# Reading a minibinder interface on a Thermofilum Roadblock/LAMTOR2 protein

The most distinctive residue at this site is a target lysine that does two jobs: it packs against the binder's hydrophobic side chains and hydrogen-bonds to its backbone. It sits on a leucine-rich helix, beside a stretch of strand, in a Roadblock/LAMTOR2 domain-containing protein from Thermofilum.

Target sequence: MSAPEIVEEFVVDADSLREKLMKMGVNSIVIAKNDEIKYKYPRDFNAEELVYKVKTLLYLLGQENQSFFVKPSNEVIFVFRADDALVIFAGDLDEKFEEEYSFVARLFLSEIA

Starting binder, 63 residues in three helices: MSKEEREKRAKEYKKLLKEIQEALKAAEKGSKEYKFGKRMLFTLIKMIPAEDLKEIMKEMKKQ

This is the structural model for those sequences.
Amino acid sequence: MSAPEIVEEFVVDADSLREKLMKMGVNSIVIAKNDEIKYKYPRDFNAEELVYKVKTLLYLLGQENQSFFVKPSNEVIFVFRADDALVIFAGDLDEKFEEEYSFVARLFLSEIA
Amino acid sequence: MSKEEREKRAKEYKKLLKEIQEALKAAEKGSKEYKFGKRMLFTLIKMIPAEDLKEIMKEMKKQ
């Protein structure tokens, strides 16, 4: 092997972003845009109900940050909003990673849009 | 469950939602009270059956 194949491709796609999130404690992912589920993981996840309930929360809160956490039970929910899109991560999340979650949310939304 | 019982339960859910919402308006954002109230609010939202929540939200949005 006279020249090792060094292929460091940073591939920004949904699978690689999901894997990164899972390493950060995310167990489920929902992305909604224009009232339509554009991505959900796992596939059998009731994403529609979660989106509706998060939207209800946002309505009742009124004004809120672009991203925030809420912990209704043992699972932590990260919510990120951009224009007509809603990104939700749920799992064993660590609030100290808020900036990382937000960055990945922006990339994920850009990839599936 | 009868229609009348569902309507009574939905009225109780609406009352609780409004009480927490008002407590959140009184709390300073970023405070422990606000974080706790937000947690309580979403916990209640998750407990409410989706069909009941839809009817409750219709009524609350008229106000």
């Amino acid at each position: 092997m006279s020249a090792p194949e060094i292929v460091e491709e940073f591939v920004v796609d949904a699978d690689s972003l999901r894997e990164k999130l899972m390493k950060m404690g995310v167990n489920s992912i929902v992305i909604a845009k224009n009232d339509e589920i554009k991505y959900k993981y796992p596939r059998d996840f009731n994403a529609e109900e979660l989106v509706y309930k998060v939207k209800t929360l946002l309505y009742l809160l009124g004004q809120e940050n672009q991203s925030f956490f809420v912990k209704p039970s043992n699972e932590v929910i990260f919510v990120f909003r951009a224009d007509d899109a809603l990104v939700i991560f749920a799992g064993d999340l660590d609030e100290k990673f808020e900036e990382e979650y937000s960055f990945v949310a922006r990339l994920f939304l850009s990839e599936i849009a | 469950m009868s229609k009348e019982e569902r309507e009574k339960r939905a009225k109780e859910y609406k009352k609780l939602l409004k009480e927490i919402q008002e407590a959140l308006k009184a709390a300073e954002k970023g405070s422990k009270e606000y974080k706790f109230g937000k947690r309580m609010l979403f916990t209640l939202i998750k407990m409410i059956p989706a069909e009941d929540l839809k009817e409750i939200m219709k009524e609350m949005k008229k106000q």

All structures and binding outcomes here are computational estimates, and none has been measured. Every edit is to the binder, and each variant is built on the best design so far and compared with it.

## The loops and the face of helix 2

The first variant combines two loop edits, Lys29Val and Ile48Thr. Lys29 hydrogen-bonds to the backbone of target Gln63, and the backbone of Ile48 bonds to that distinctive lysine, target Lys53. The prediction flags a possible affinity loss. Both bonds disappear and the new side chains only graze the target, although binder Tyr34 picks up contacts. Either edit could be responsible.

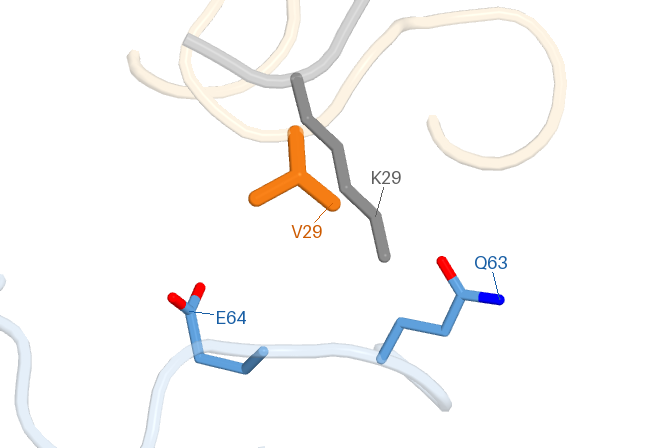
Lys29Val near target Gln63 and Glu64, with the old side chain gray, the new one orange and target residues blue. Only one of the repeated predictions is pictured each time, with dashes for its possible hydrogen bonds; some don't hold up in repeat predictions, and the text doesn't count them.

Lys38Asp and Ile45Trp both fall on helix 2. Lys38 lies against target Leu61 and Phe68 and forms a salt bridge with Glu64, while Ile45 rests on target Lys53, Thr56 and Leu57. Predicted affinity drops sharply, and the binder can no longer be placed reliably. An acid near Glu64 and a bulky ring against the target helix are both plausible causes.

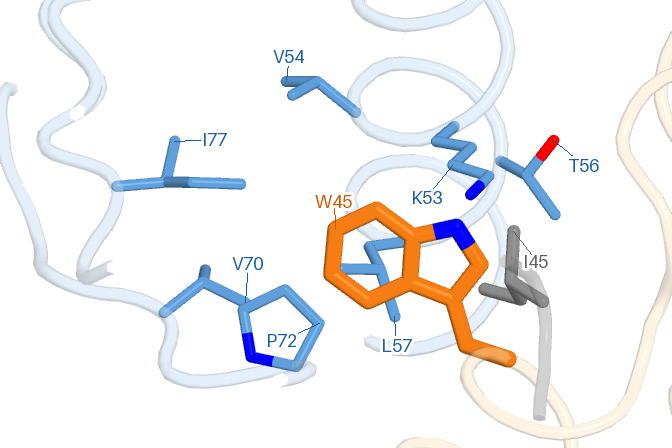
Ile45Trp among target Lys53, Thr56, Leu57 and nearby residues.

Leu17Phe enlarges a helix 1 residue that only brushes target Leu60. Predicted binding resembles that of the best design so far, and the edit is not kept. The ring settles against Leu60, as does binder Ile45, but binder Met60 loses its contact there. This looks like an even trade of packing.

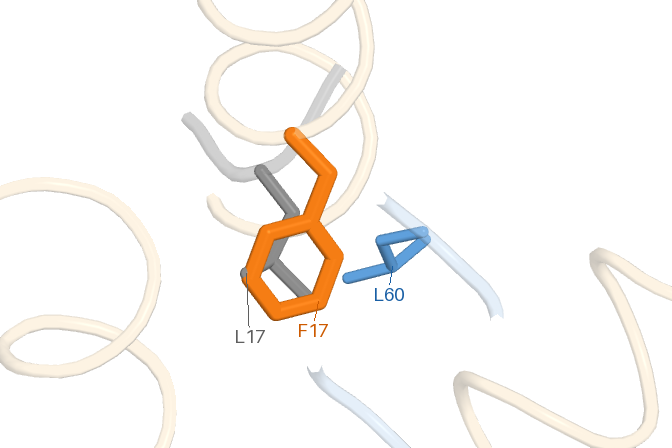
Leu17Phe beside target Leu60.

Arg39Lys swaps one base for another on helix 2, where the arginine leans on target Lys71 and hydrogen-bonds to its backbone. The edit is expected to leave complex formation about unchanged, and it is set aside. Lysine keeps the packing without the bond, suggesting that this bond contributes little here.

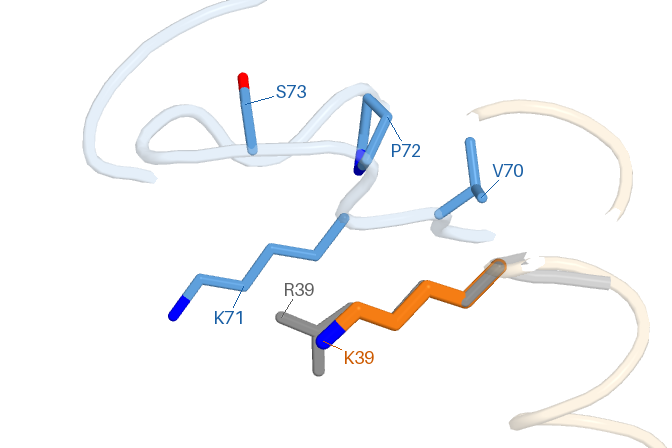
Arg39Lys alongside target Val70, Lys71, Pro72 and Ser73.

Lys38Val shortens the side chain that spans target Leu61, Phe68 and Glu64. It draws a flag for a predicted loss of affinity. Valine reaches only Leu61, and the polar links from binder Lys29, Tyr34 and Lys35 go too. A long, positive side chain probably helps hold this whole edge in place.

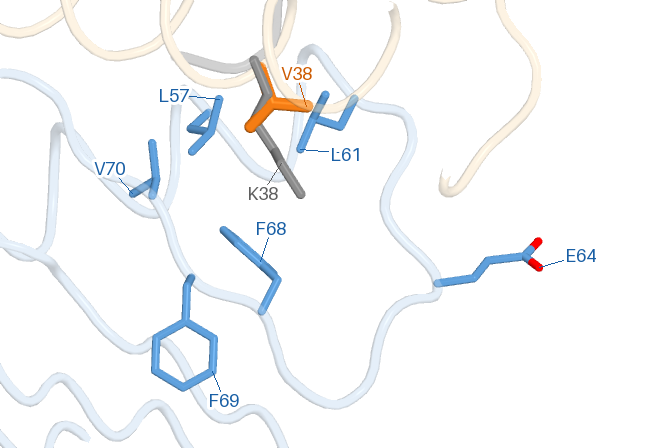
Lys38Val facing target Leu61, Glu64, Phe68 and their neighbors.

Tyr34Ala removes a helix 2 side chain that hydrogen-bonds to target Glu64. The variant comes out with lower predicted affinity. Alanine makes no lasting contact, and binder Lys29, Lys35 and Lys38 lose their links to target Gln63, Glu95 and Glu64, respectively. The tyrosine seems to support its neighbors as well as making its own bond.

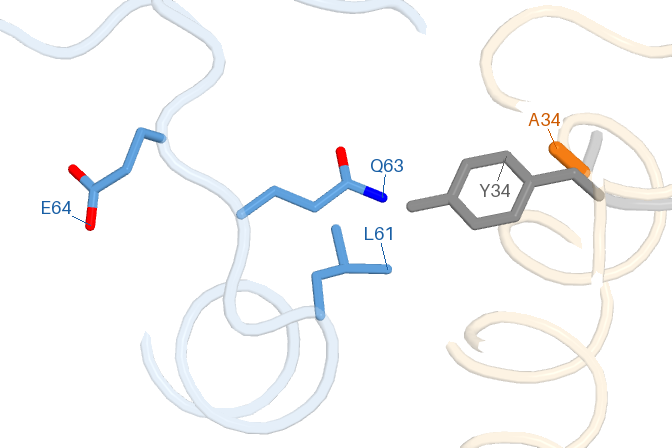
Tyr34Ala near target Leu61, Gln63 and Glu64.

## Along the target helix

Leu24Ile on helix 1 comes with Lys54Leu on helix 3. Leu24 just grazes target Leu61, and binder Lys54 rests on target Tyr52. Modelled binding trails that of the best design so far. Ile24 now packs against Leu61 and the new leucine keeps the Tyr52 contact, but binder Lys29, Lys35 and Met60 lose interactions. Those losses may outweigh the added packing, though neither edit can be singled out.

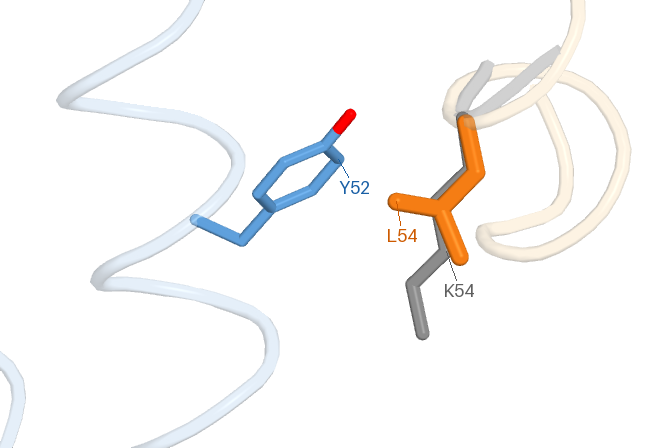
Lys54Leu beside target Tyr52.

Ile45Gln puts a polar amide where isoleucine covers target Lys53, Thr56 and Leu57. The edit is predicted to disfavor complex formation strongly, and no dependable bound arrangement emerges. The likely problem is replacing a snug hydrocarbon with a group that needs water or hydrogen-bond partners.

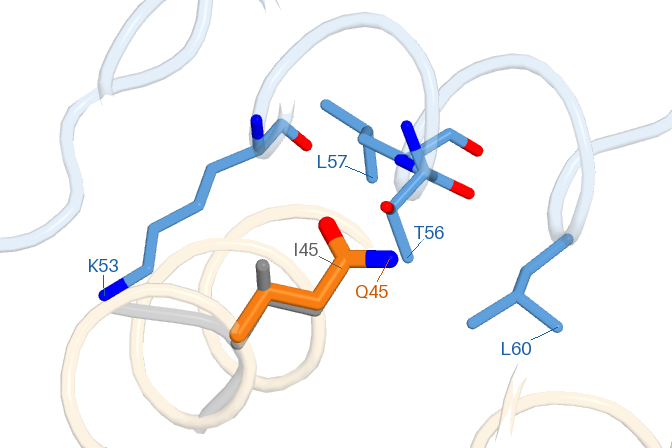
Ile45Gln laid onto the earlier design's pose, with target Lys53, Thr56, Leu57 and Leu60.

Gln21Tyr replaces a helix 1 residue that hydrogen-bonds to the backbone of target Leu60. The computed result points to a possible affinity loss. Tyrosine packs against Leu60 without the bond, and binder Met60 loses its contact there, while binder Ala50 gains one with target Glu49. The new packing apparently does not repay what is lost.

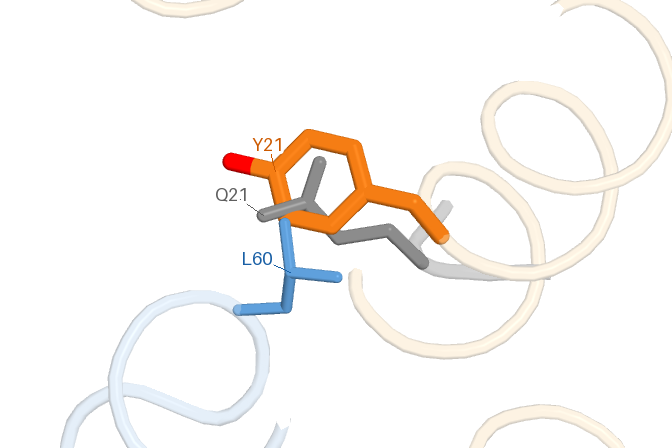
Gln21Tyr next to target Leu60.

## Where the target helix meets the strand

The next variant pairs Lys38Arg with Met60Ile. Lys38 contacts target Leu61, Phe68 and Glu64, and Met60, on helix 3, lies against target Leu60. Predicted affinity rises, so both edits are carried forward. Arg38 retains Leu61 and Phe68 but shows no salt bridge in this model, and Ile60 only skims target Tyr59 and Leu60. The contacts do not explain the gain, and the credit belongs to the pair.

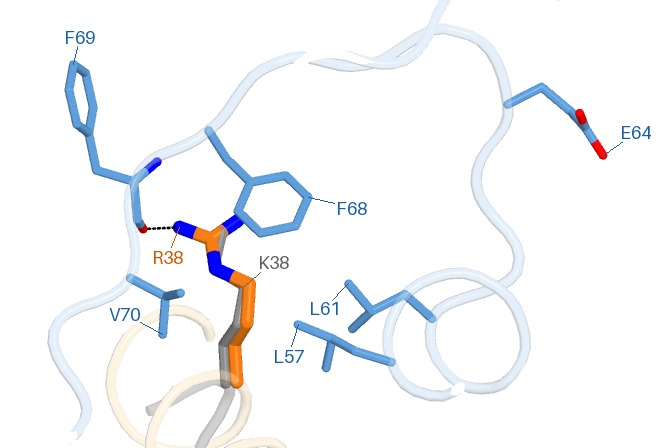
Lys38Arg with target Leu61, Glu64, Phe68 and surrounding residues.

Arg39Tyr puts a ring in place of the arginine that packs against target Lys71 and bonds to its backbone. Predicted binding falls short of the best design so far. Tyrosine touches target Lys71 and Pro72 but makes no hydrogen bond. Since lysine gives up that bond at no apparent cost, the ring's bulk or rigidity is the likelier problem.

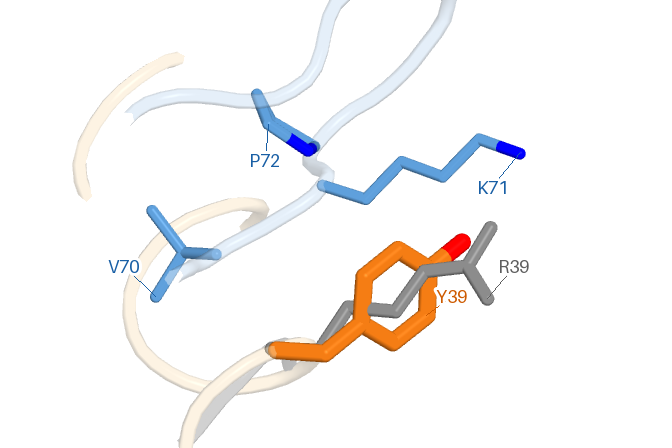
Arg39Tyr against target Val70, Lys71 and Pro72.

Arg38Val and Leu41Asp alter successive turns of helix 2. Arg38 covers target Leu61 and Phe68, and Leu41 covers target Leu57 and Leu60. Together they are expected to disfavor the complex heavily. Val38 keeps only Leu61, Asp41 keeps only Leu57, and binder Gln21 loses its hydrogen bond. Valine at 38 is already unfavorable alone, and a charge among leucines probably adds to the cost.

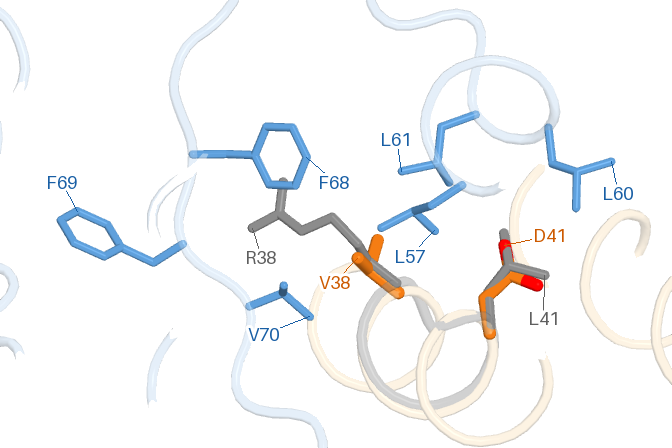
Arg38Val and Leu41Asp opposite target Leu57, Leu60, Leu61 and Phe68.

Tyr34Leu replaces a tyrosine that, in the current design, hydrogen-bonds to target Gln63. The flag here is for a large predicted affinity loss. Like alanine, leucine finds no steady contact, so hydrophobicity alone seems no substitute for tyrosine's reach and hydroxyl. The contacts do not show why the drop is so steep.

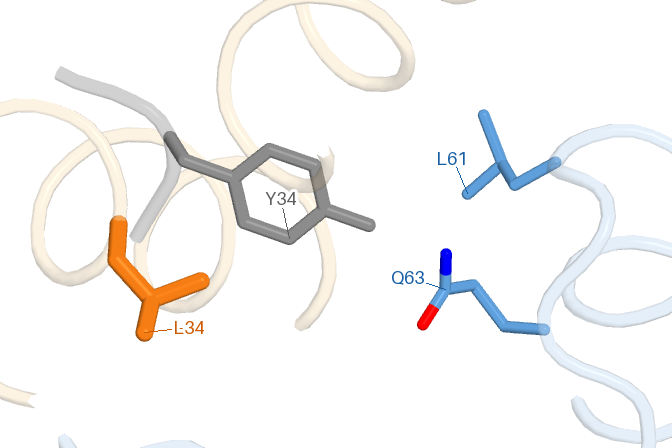
Tyr34Leu near target Leu61 and Gln63.

Ile45Val trims one carbon from the side chain resting on target Lys53, Thr56 and Leu57. The result is a predicted loss of affinity. Valine still meets Lys53 and Thr56 but no longer reaches Leu57. Taken with the glutamine variant, this suggests that the position needs sufficient size as well as nonpolar character.

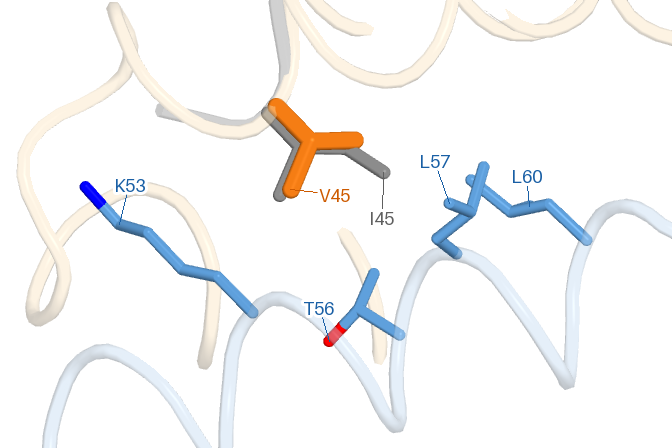
Ile45Val over target Lys53, Thr56, Leu57 and Leu60.

## The start of helix 3 and the middle of helix 2

Ala50Leu enlarges a residue early in helix 3 that scarcely reaches target Lys53. Predicted binding surpasses that of the best design so far, and the edit is kept. The leucine lies against target Glu49 and Tyr52, with no contacts lost elsewhere. It probably helps by covering surface that alanine leaves open.

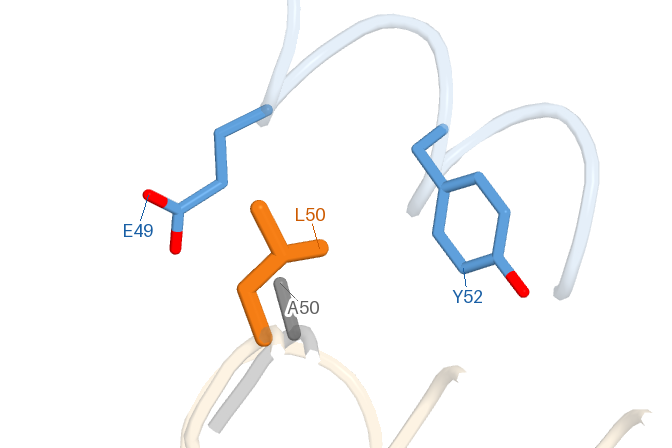
Ala50Leu beside target Glu49 and Tyr52.

Arg39Asp reverses the charge of a residue that now simply packs against target Lys71. The edit is predicted to favor complex formation and is carried forward. Aspartate keeps the packing and hydrogen-bonds to the Lys71 backbone, while binder Arg38 gains a bond to the backbone of target Phe69. An acid may suit the neighborhood of Lys71 better than arginine, lysine or tyrosine does, although no salt bridge to it appears.

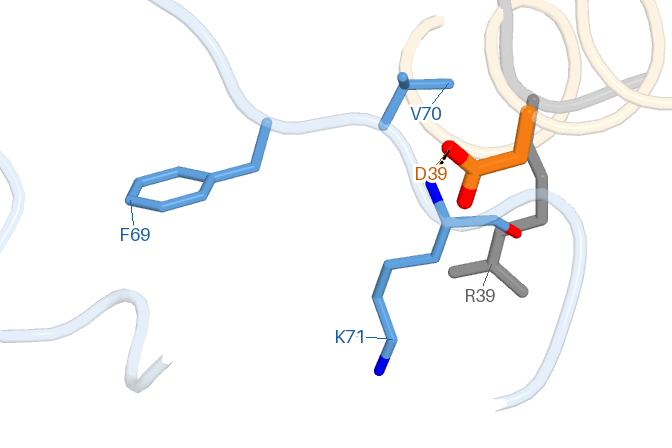
Arg39Asp alongside target Phe69, Val70 and Lys71.

Tyr34Met and Arg38Val come together. Tyr34 now packs against and hydrogen-bonds to target Glu64. Arg38 forms a salt bridge with that glutamate, besides contacting target Leu61, Phe68 and Phe69. The prediction flags a possible drop in affinity. Met34 has no stable contact and Val38 touches only Leu61, which binder Leu41 now also reaches. Losing the polar links is the likely cause, in keeping with earlier edits at both positions.

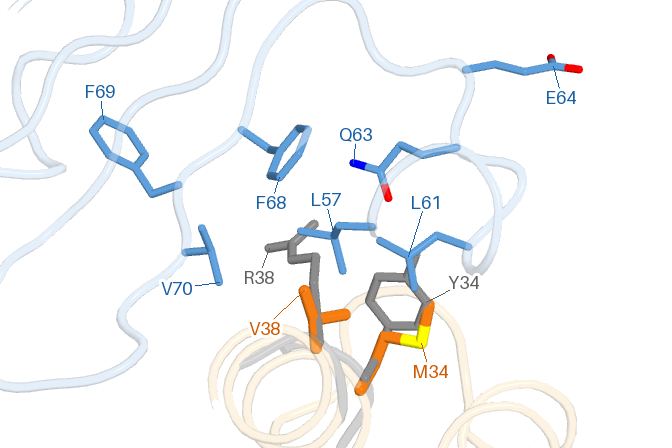
Tyr34Met and Arg38Val with target Leu61, Glu64, Phe68, Phe69 and their neighbors.

Phe42Pro replaces the helix 2 ring nestled among target Lys53, Val54, Leu57, Val70, Pro72 and Ile77. Predicted affinity falls steeply. Proline retains only Leu57, Val70 and Pro72. Some new contacts form nearby, but binder Gln21, Tyr34 and Arg38 lose polar links. The edit probably leaves the pocket underfilled and may also distort the helix, since proline lacks a backbone NH.

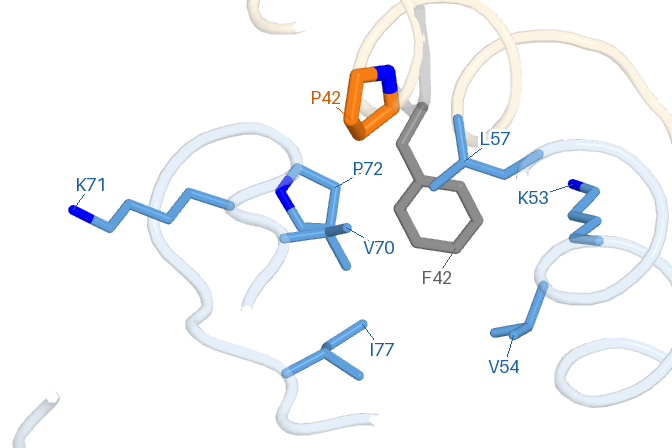
Phe42Pro amid target Lys53, Val54, Leu57, Val70, Pro72 and Ile77.

Leu50Pro changes the binder leucine lying on target Glu49 and Tyr52. Computed binding lags behind the best design so far. Proline merely brushes Glu49, and target Lys53 loses both its bonds to the backbone of binder Lys46 and Ile48 and its packing with binder Leu53. Besides giving up surface, proline may reshape the adjoining loop.

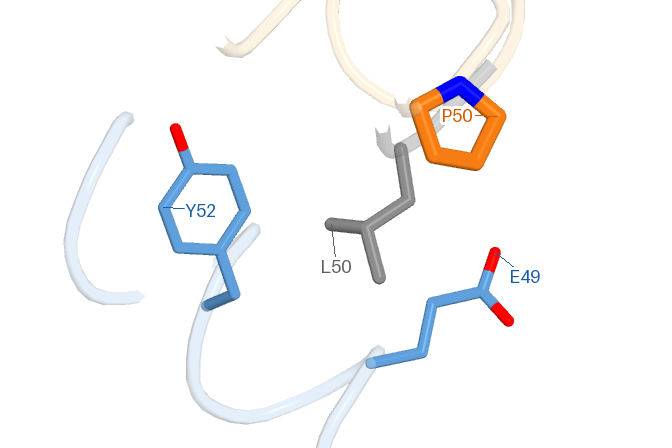
Leu50Pro near target Glu49 and Tyr52.

## The interface as a whole

The overall best design carries Lys38Arg, Arg39Asp, Ala50Leu and Met60Ile. Its predicted binding is far better than that of the starting design, and its interface is modelled with confidence.

Final sequence: MSKEEREKRAKEYKKLLKEIQEALKAAEKGSKEYKFGRDMLFTLIKMIPLEDLKEIMKEIKKQ

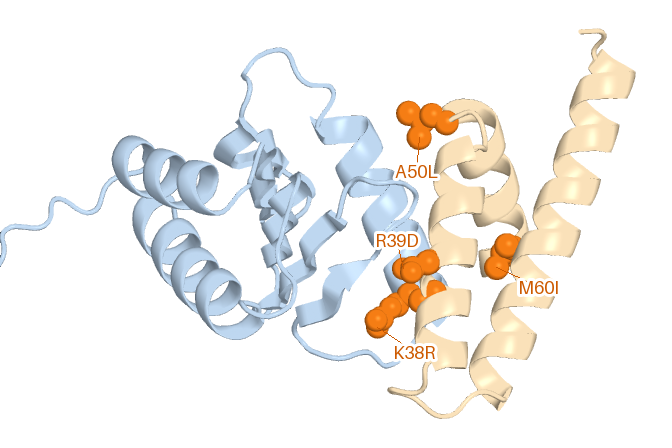
The final complex, with the target pale blue, the binder pale orange and the side chains that differ from the start as orange spheres.

The predictions favor a hydrophobic center on binder helix 2: Phe42 filling the pocket between the target's helix and strands, Ile45 reaching target Leu57, and probably Leu41, which is only edited as part of a pair. Around that center, they favor long side chains that make polar contacts. These are tyrosine at 34 and arginine or lysine at 38, near target Gln63 and Glu64, and glutamine at 21 for the backbone of target Leu60.

At the edges, the predictions prefer aspartate at binder position 39, beside target Lys71, and leucine at 50, over target Glu49 and Tyr52. The separate value of binder Ile60 is unknown. They argue against polar or undersized residues in the center, valine at 38, nonpolar replacements at 34, tyrosine at 21 or 39, and proline at 42 or 50. They also favor leaving the loop after helix 2 shaped so that its backbone can hydrogen-bond to target Lys53.